# Reading a minibinder's interface with a Calidithermus DUF6265 protein

The target is a DUF6265 domain-containing protein from Calidithermus: MPIYPTQAQQASLEALSWLTGAWRGHKGLDEIDEYWSYPAHGLMMGMFRWVREEKPWFTEHVTITQEPEGLILRIKHFNPGLVGWEEKEESVKFCAVELEPARAVFYRLNPDKPDLWMLYEHLEPGTLHSYFAQEGKEVAPEDKFVYRRFSL

The starting binder has 82 residues: MKKKKKKTKDEQLEEAIEELKEAFEENIESLAELREIRSNGDNDTGTRIALEFKYEFQAQRLEKKLARIVELLAEIAEQEGK

Predicted complex (target, then binder):
């Protein structure tokens, strides 16, 4: 049995409105920040920055779109200077498989790879955790991306 | 100001080979990073997943650059052909 669902859940983008805003924090000793637009016109936009050893490692541009099959999350990764990892028409794709008031679970859409889930949890006011989950792996606290909301 | 000159198939092949070399060097570098984190255990899932994404797309790019070279070689052979 998979540890999380693998089938897309029908849901409105507004179910993710708690992601909207600016978030900064840490993963272990690394610095991270993440930014999300509010839902509009079937689209939410996100950005992410990972700083390791006081140097930017990579950024992400992320979209979540309302599609007939569900909410689809797409990621492109960039080295500094917007040097993309993915080819023009490629992205890492996930679908929303579990949406709760303070939790979202996304399942990676790639039949050629082991199951992978990406989670966002907003369990306390002004706090956001994100992390990956895989079968047979424990999620240690230092593996979580741990954020606080902040004002720009 | 010099006029823009149309590239020959041989010139296109030389460029494709140089691009393949660069892509291959990047791929080797990423594989080394991934092997290092895997040999030190699986306790940093976020970093490992990020490196796995990076390596996957570098490998796809390498495959496309090889395919381009095969196309150019076939076109050159047809052009000379007999």
């Amino acid at each position: 049995m998979p540890i999380y669902p693998t089938q897309a859940q029908q849901a409105s983008l507004e179910a993710l409105s708690w992601l909207t805003g600016a978030w900064r924090g840490h993963k272990g000793l690394d610095e991270i920040d993440e930014y999300w637009s509010y839902p509009a016109h079937g689209l939410m936009m996100g950005m992410f920055r990972w700083v390791r050893e006081e140097k930017p490692w990579f950024t992400e541009h992320v979209t979540i779109t309302q599609e007939p099959e569900g909410l689809i999350l797409r990621i492109k990764h960039f080295n500094p200077g917007l040097v993309g990892w993915e080819e023009k028409e490629e992205s890492v794709k996930f679908c929303a498989v579990e949406l709760e008031p303070a939790r979202a679970v996304f399942y990676r859409l790639n039949p050629d790879k082991p199951d992978l889930w990406m989670l966002y949890e907003h369990l306390e006011p002004g706090t956001l955790h994100s992390y990956f989950a895989q079968e047979g792996k424990e999620v240690a606290p230092e593996d979580k991306f741990v954020y606080r909301r902040f004002s720009l | 100001m010099k006029k823009k000159k149309k590239k020959t198939k041989d010139e296109q092949l030389e460029e494709a080979i140089e691009e393949l070399k660069e892509a291959f060097e990047e791929n080797i570098e990423s594989l080394a990073e991934l092997r290092e984190i895997r040999s030190n255990g699986d306790n940093d899932t976020g970093t490992r997943i990020a490196l796995e994404f990076k390596y996957e797309f570098q490998a796809q790019r390498l495959e496309k650059k090889l395919a381009r070279i095969v196309e150019l070689l076939a076109e050159i052979a047809e052009q000379e052909g007999k």

The site is a patch of aromatic and aliphatic side chains on the target's strands, including W50, W57, F58, V92, L116 and F132, bordered by charged residues and a loop carrying W85. The binder lays its helix 2 across it. All structures and binding effects here come from a model, so experiments might tell a different story.

Each mutant is made from the baseline, the best design so far, and compared with it. Its changes carry forward only if it becomes the new baseline.

## Along helix 2

What happens with I49→Q, R61→E and K64→E?

Prediction: The mutant scores far below the baseline, with no reliable bound pose. Binder I49 originally rests against target L116 and F132, while R61 pairs with target E87. Burying an amide and bringing acids toward E87 could both be costly.

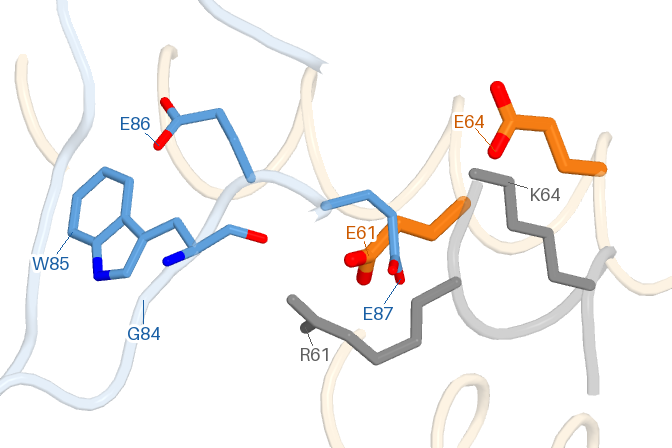
R61→E and K64→E near target G84, W85, E86 and E87, with old side chains gray, new ones orange and target residues blue. Dashes in these pictures mark polar contacts in a single prediction; a bond that most other predictions lack is treated as absent in the text.

How does the binder fare with D42→M, F53→L and F57→H?

Prediction: It is a poorer predicted binder. M42 gives up the salt bridge to target K137. L53 and H57 both reach target W85, but the first loses target L116 and the second target E90 and V92, suggesting thinner coverage of the strands.

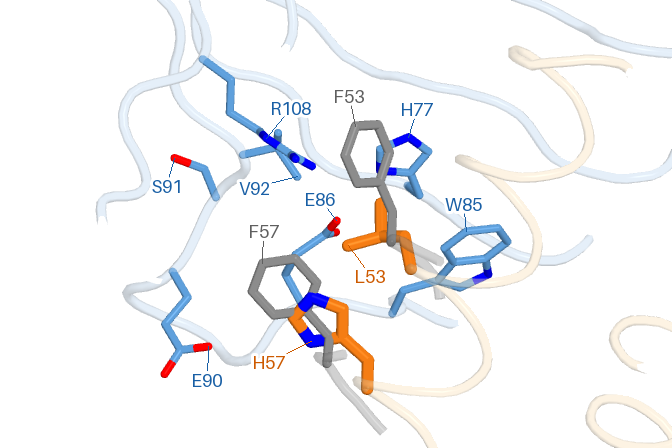
F53→L and F57→H beside target H77, W85, E86, E90 and V92.

What about T45→H, I49→M and K54→W?

Prediction: The set is computed to be strongly unfavorable, and the binder cannot be placed with confidence. In the baseline, T45 makes a backbone hydrogen bond with target D143, I49 meets target L116 and F132, and K54 lies against target W85. Larger side chains may crowd these spots.

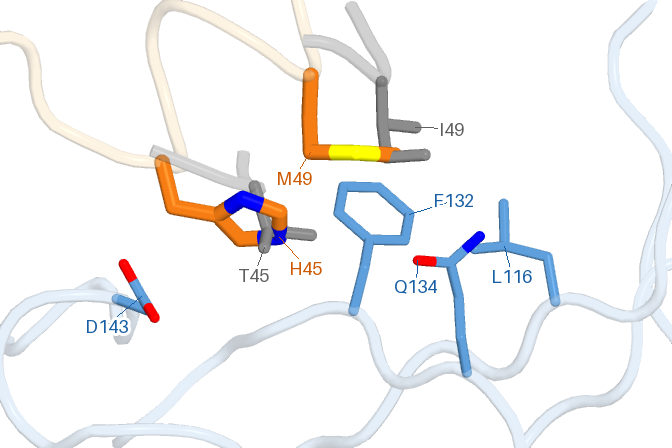
I49→M and T45→H with target L116, F132, Q134 and D143.

What follows from A50→M, F57→G and Q60→N?

Prediction: This is a better predicted binder, and it becomes the baseline. Where A50 touches only target F58, the longer, flexible M50 also reaches target W50 and F132. G57 sheds its packing on target E86, E90 and V92, N60 stays marginal, and binder F53 gains target F132. Fuller hydrophobic packing is a plausible reason, although no change is tested alone.

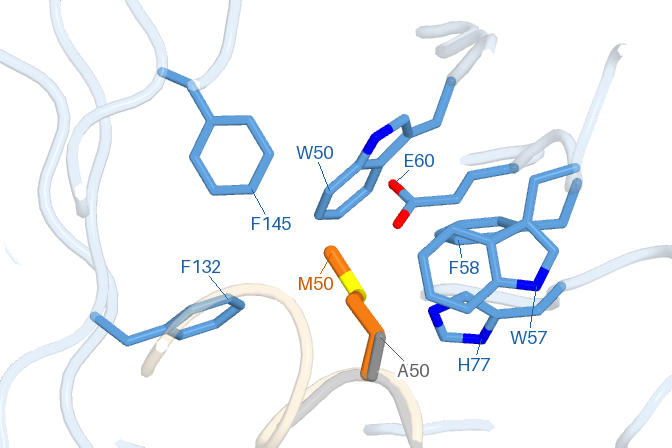
A50→M among target W50, F58, F132 and F145.

From this baseline, where do T47→D, M50→K and F53→R lead?

Prediction: They are predicted to impair binding severely, leaving no trustworthy pose. Binder M50 and F53 sit among the target's rings, and T47 touches target W57. Charged replacements would probably lose their surrounding water with little compensation.

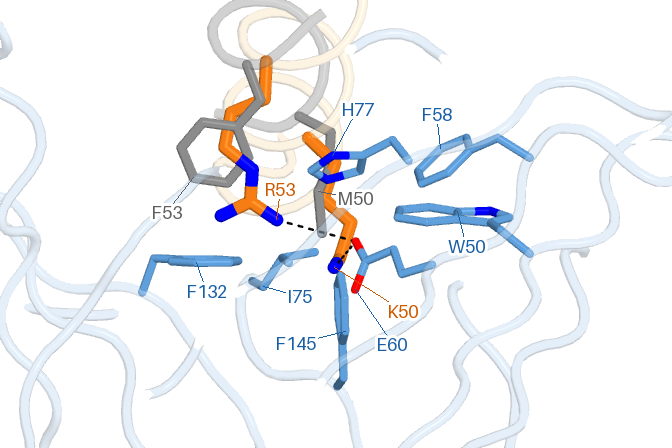
M50→K and F53→R facing target W50, F58, E60, H77 and F132.

## The aromatic patch and its rim

What is the effect of G46→N, T47→I and K64→V?

Prediction: Computed binding is about unchanged, so the baseline stays. N46 packs against target K27, W50 and F145 and hydrogen-bonds to the target's D143 backbone. I47 trades a hydrogen bond with target R52 for wider packing. Salt bridges to target E90 and K137 disappear, as does binder T45's hydrogen bond, so gains and losses may cancel.

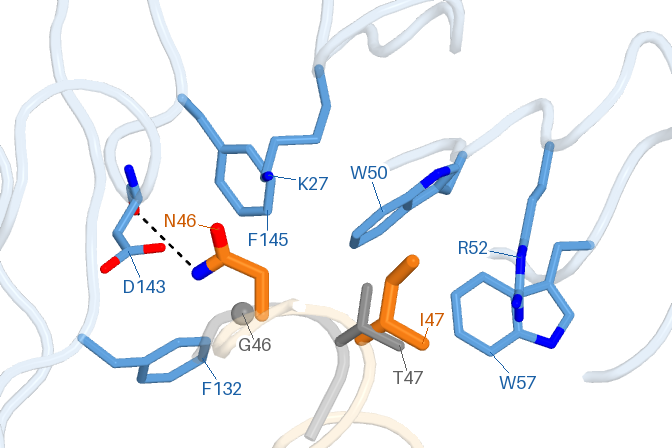
G46→N and T47→I near target K27, W50, R52, D143 and F145.

How do K54→R, E56→D and K64→V compare?

Prediction: The mutant scores about level with the baseline and is set aside. R54 still leans on target W85. The shorter D56 keeps a salt bridge to target K113 but loses target R108, and V64 cannot pair with target E90. These rim charge pairs appear dispensable.

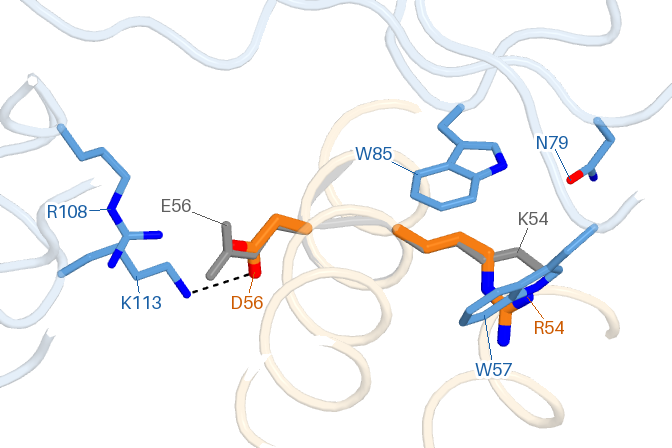
E56→D and K54→R with target W85, R108 and K113.

What do I49→L, M50→L and F53→M do together?

Prediction: They are computed to be unfavorable. L49 and L50 retain the old partners, but M53 loses target H77, W85 and L116, and salt bridges to target R108 and K137 go too. A slender chain may not replace the broad face of a ring.

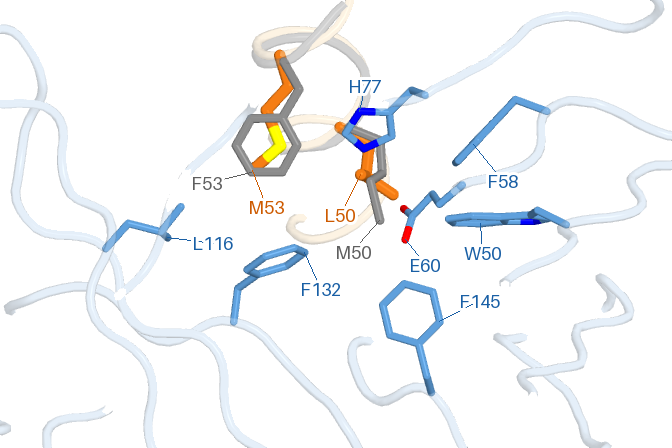
M50→L and F53→M amid target W50, F58, H77, L116 and F132.

And M50→F, L51→S and R61→S?

Prediction: This mutant scores below the baseline. F50 adds target H77 and F145, yet S51 only grazes target W57. S61 hydrogen-bonds to target E87 but forfeits the salt bridge and the bonds to the target's G84 and W85 backbone. The serines may simply be too short.

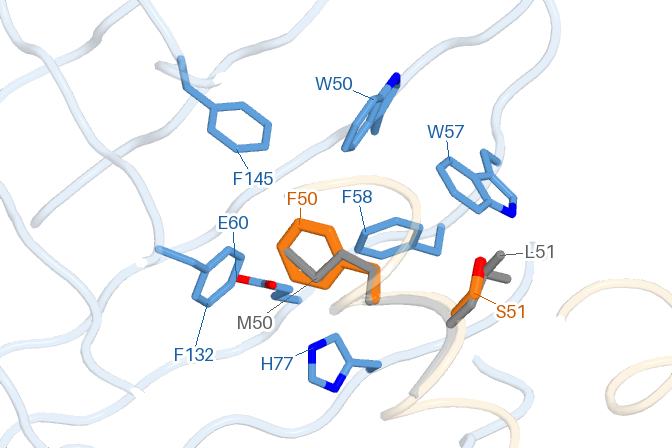
M50→F and L51→S beside target W50, W57, F58, H77 and F145.

What if M50→F comes with K54→I and K64→Q?

Prediction: The result is a far poorer predicted binder. The pose shifts: F50 leaves target F58, I54 spreads onto target W57 and F58, and Q64 hydrogen-bonds to target E87 and E90. Binder D42, D44 and T45 lose their polar links, which suggests that the new packing comes at the expense of the helix's seating.

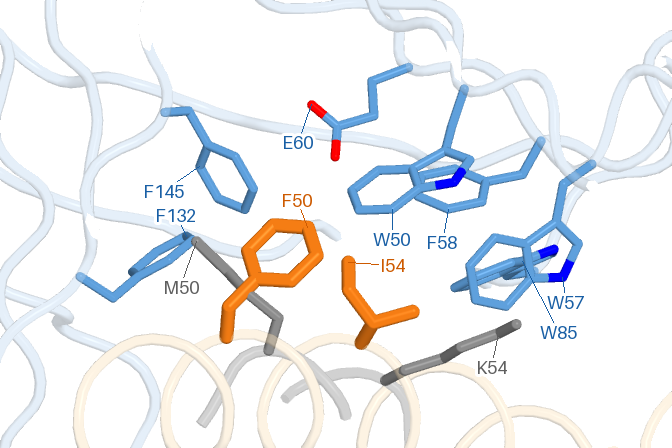
M50→F and K54→I near target W50, W57, F58 and W85, with the old binder laid onto the new pose.

## The binder's loop and the start of helix 2

How does the helix respond to R48→K, I49→P and L51→V?

Prediction: The changes are computed to be roughly neutral and are not kept. K48 drops the hydrogen bond to target Q134, while P49 still meets target L116 and F132, and V51 target W57. Proline usually disrupts helices, but may be tolerated this near the start of one.

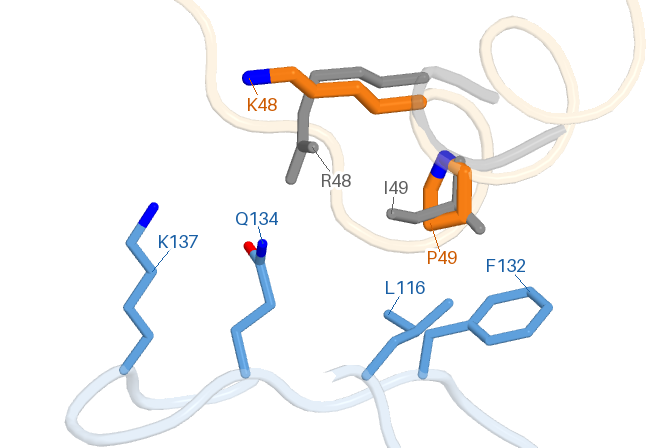
I49→P and R48→K with target L116, F132, Q134 and K137.

What comes of D42→F, D44→E and F53→V?

Prediction: They are predicted to impair binding. F42 finds no lasting partner, and E44 preserves the salt bridge to target K27. V53 holds only target W85, losing H77, V92, L116 and F132, which again points to the value of the ring.

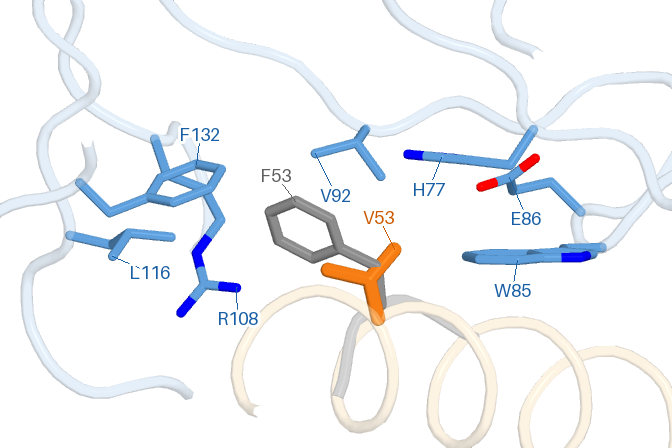
F53→V opposite target H77, W85, V92, L116 and F132.

Where do D44→L, T47→Q and L51→F leave the design?

Prediction: It scores below the baseline. L44 exchanges its salt bridge with target K27 for packing on target A133, Q134 and K137, and binder T45 loses its backbone bond. Q47 keeps target R52 but leaves target W57, which F51 still touches. Looser anchoring of the helix's start may be responsible.

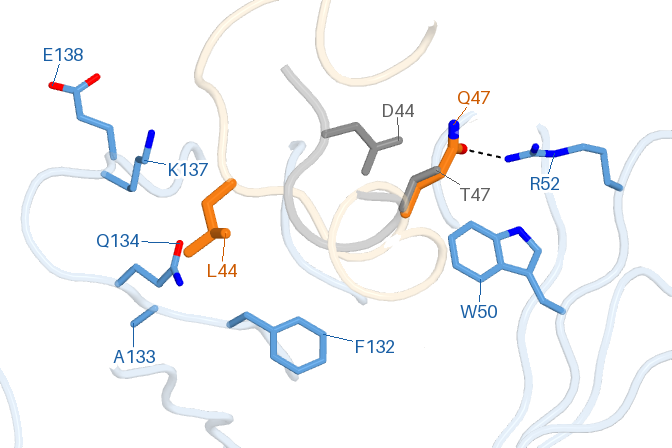
D44→L and T47→Q near target R52, A133, Q134 and K137, with the old binder overlaid on the new pose.

## The face opposite target W85

What results from F53→N, G57→D and Q58→I?

Prediction: The mutant is a much poorer predicted binder, with no dependable placement. Binder G57 and Q58 only brush target W85 in the baseline, whereas F53 packs widely. Losing that ring, and adding an acid near the target's acidic loop, are both possible causes.

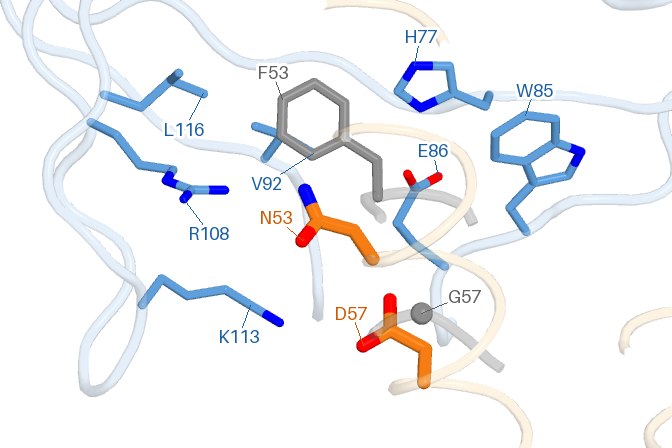
F53→N and G57→D beside target H77, W85, E86 and V92.

What should we expect of I49→H, K54→I and G57→W?

Prediction: They score far below the baseline, and no convincing complex emerges. H49 brings polarity to a position facing target L116 and F132, while I54 and W57 reshape the binder beside target W85. Without a pose, the contacts cannot identify the cause.

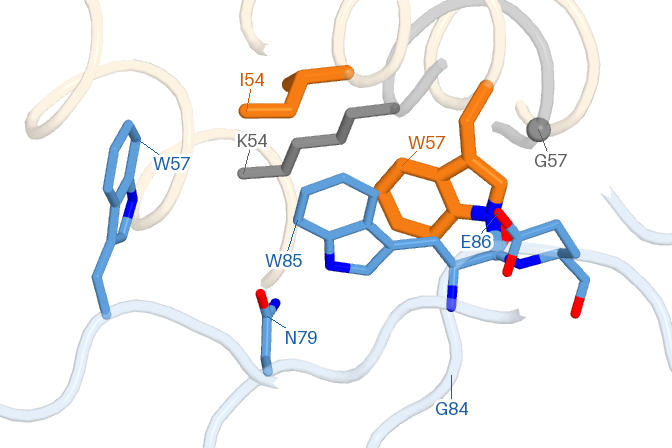
G57→W and K54→I with target W57, N79, G84, W85 and E86.

How about T47→L, Q58→W and R61→Q?

Prediction: The changes are predicted to improve binding and are carried forward. L47 exchanges the hydrogen bond to target R52 for contact with target W50, keeping W57. Binder W58 packs against target V83 and W85, and Q61 retains the bonds to the target's G84 and W85 backbone without the salt bridge. In helix 1, E26 gains a hydrogen bond to target N79 and E33 a salt bridge to target R52. The wider footprint may explain the gain.

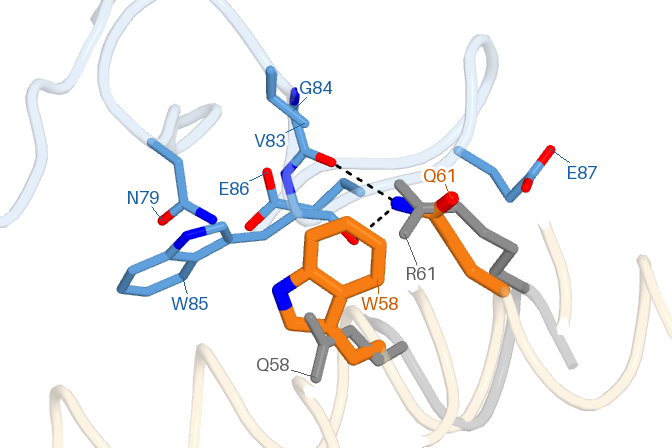
R61→Q and Q58→W alongside target V83, G84, W85 and E87.

## The whole interface

The best design combines A50→M, F57→G and Q60→N with T47→L, Q58→W and R61→Q, and is a far better predicted binder than the start: MKKKKKKTKDEQLEEAIEELKEAFEENIESLAELREIRSNGDNDTGLRIMLEFKYEGWANQLEKKLARIVELLAEIAEQEGK

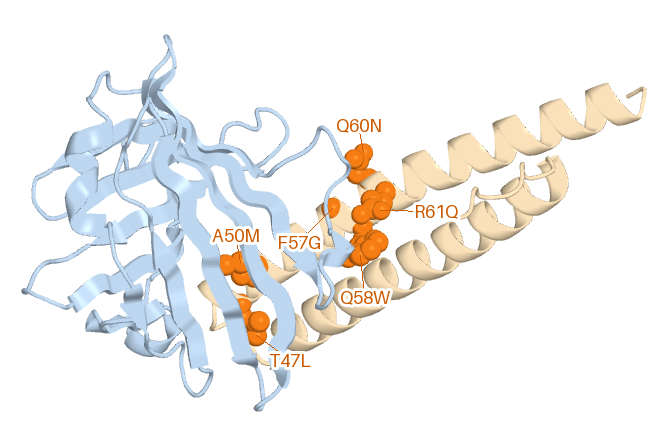
The final complex, with the target pale blue, the binder pale orange and side chains that differ from the start as orange spheres.

So what does this target want? Since the changes come in groups, each preference is an inference. The predictions favor a nonpolar face on helix 2: flexible M50 among target W50, F58, F132 and F145, and aromatic F53 across target H77, V92, L116 and F132. Every mutant that replaces F53 scores lower. Around these, they favor aliphatic side chains at binder positions 47, 49 and 51, glycine at 57, tryptophan at 58, and a hydrogen-bond donor at 61 long enough to reach the target's loop backbone.

An acid at binder position 44 seems worth keeping for target K27, while the salt bridges from binder positions 42 and 64 look optional. The predictions disfavor combinations that put charged or polar groups at binder positions 49, 50 or 53, enlarge M50 to a rigid ring, or shorten positions 51 and 61 to serine.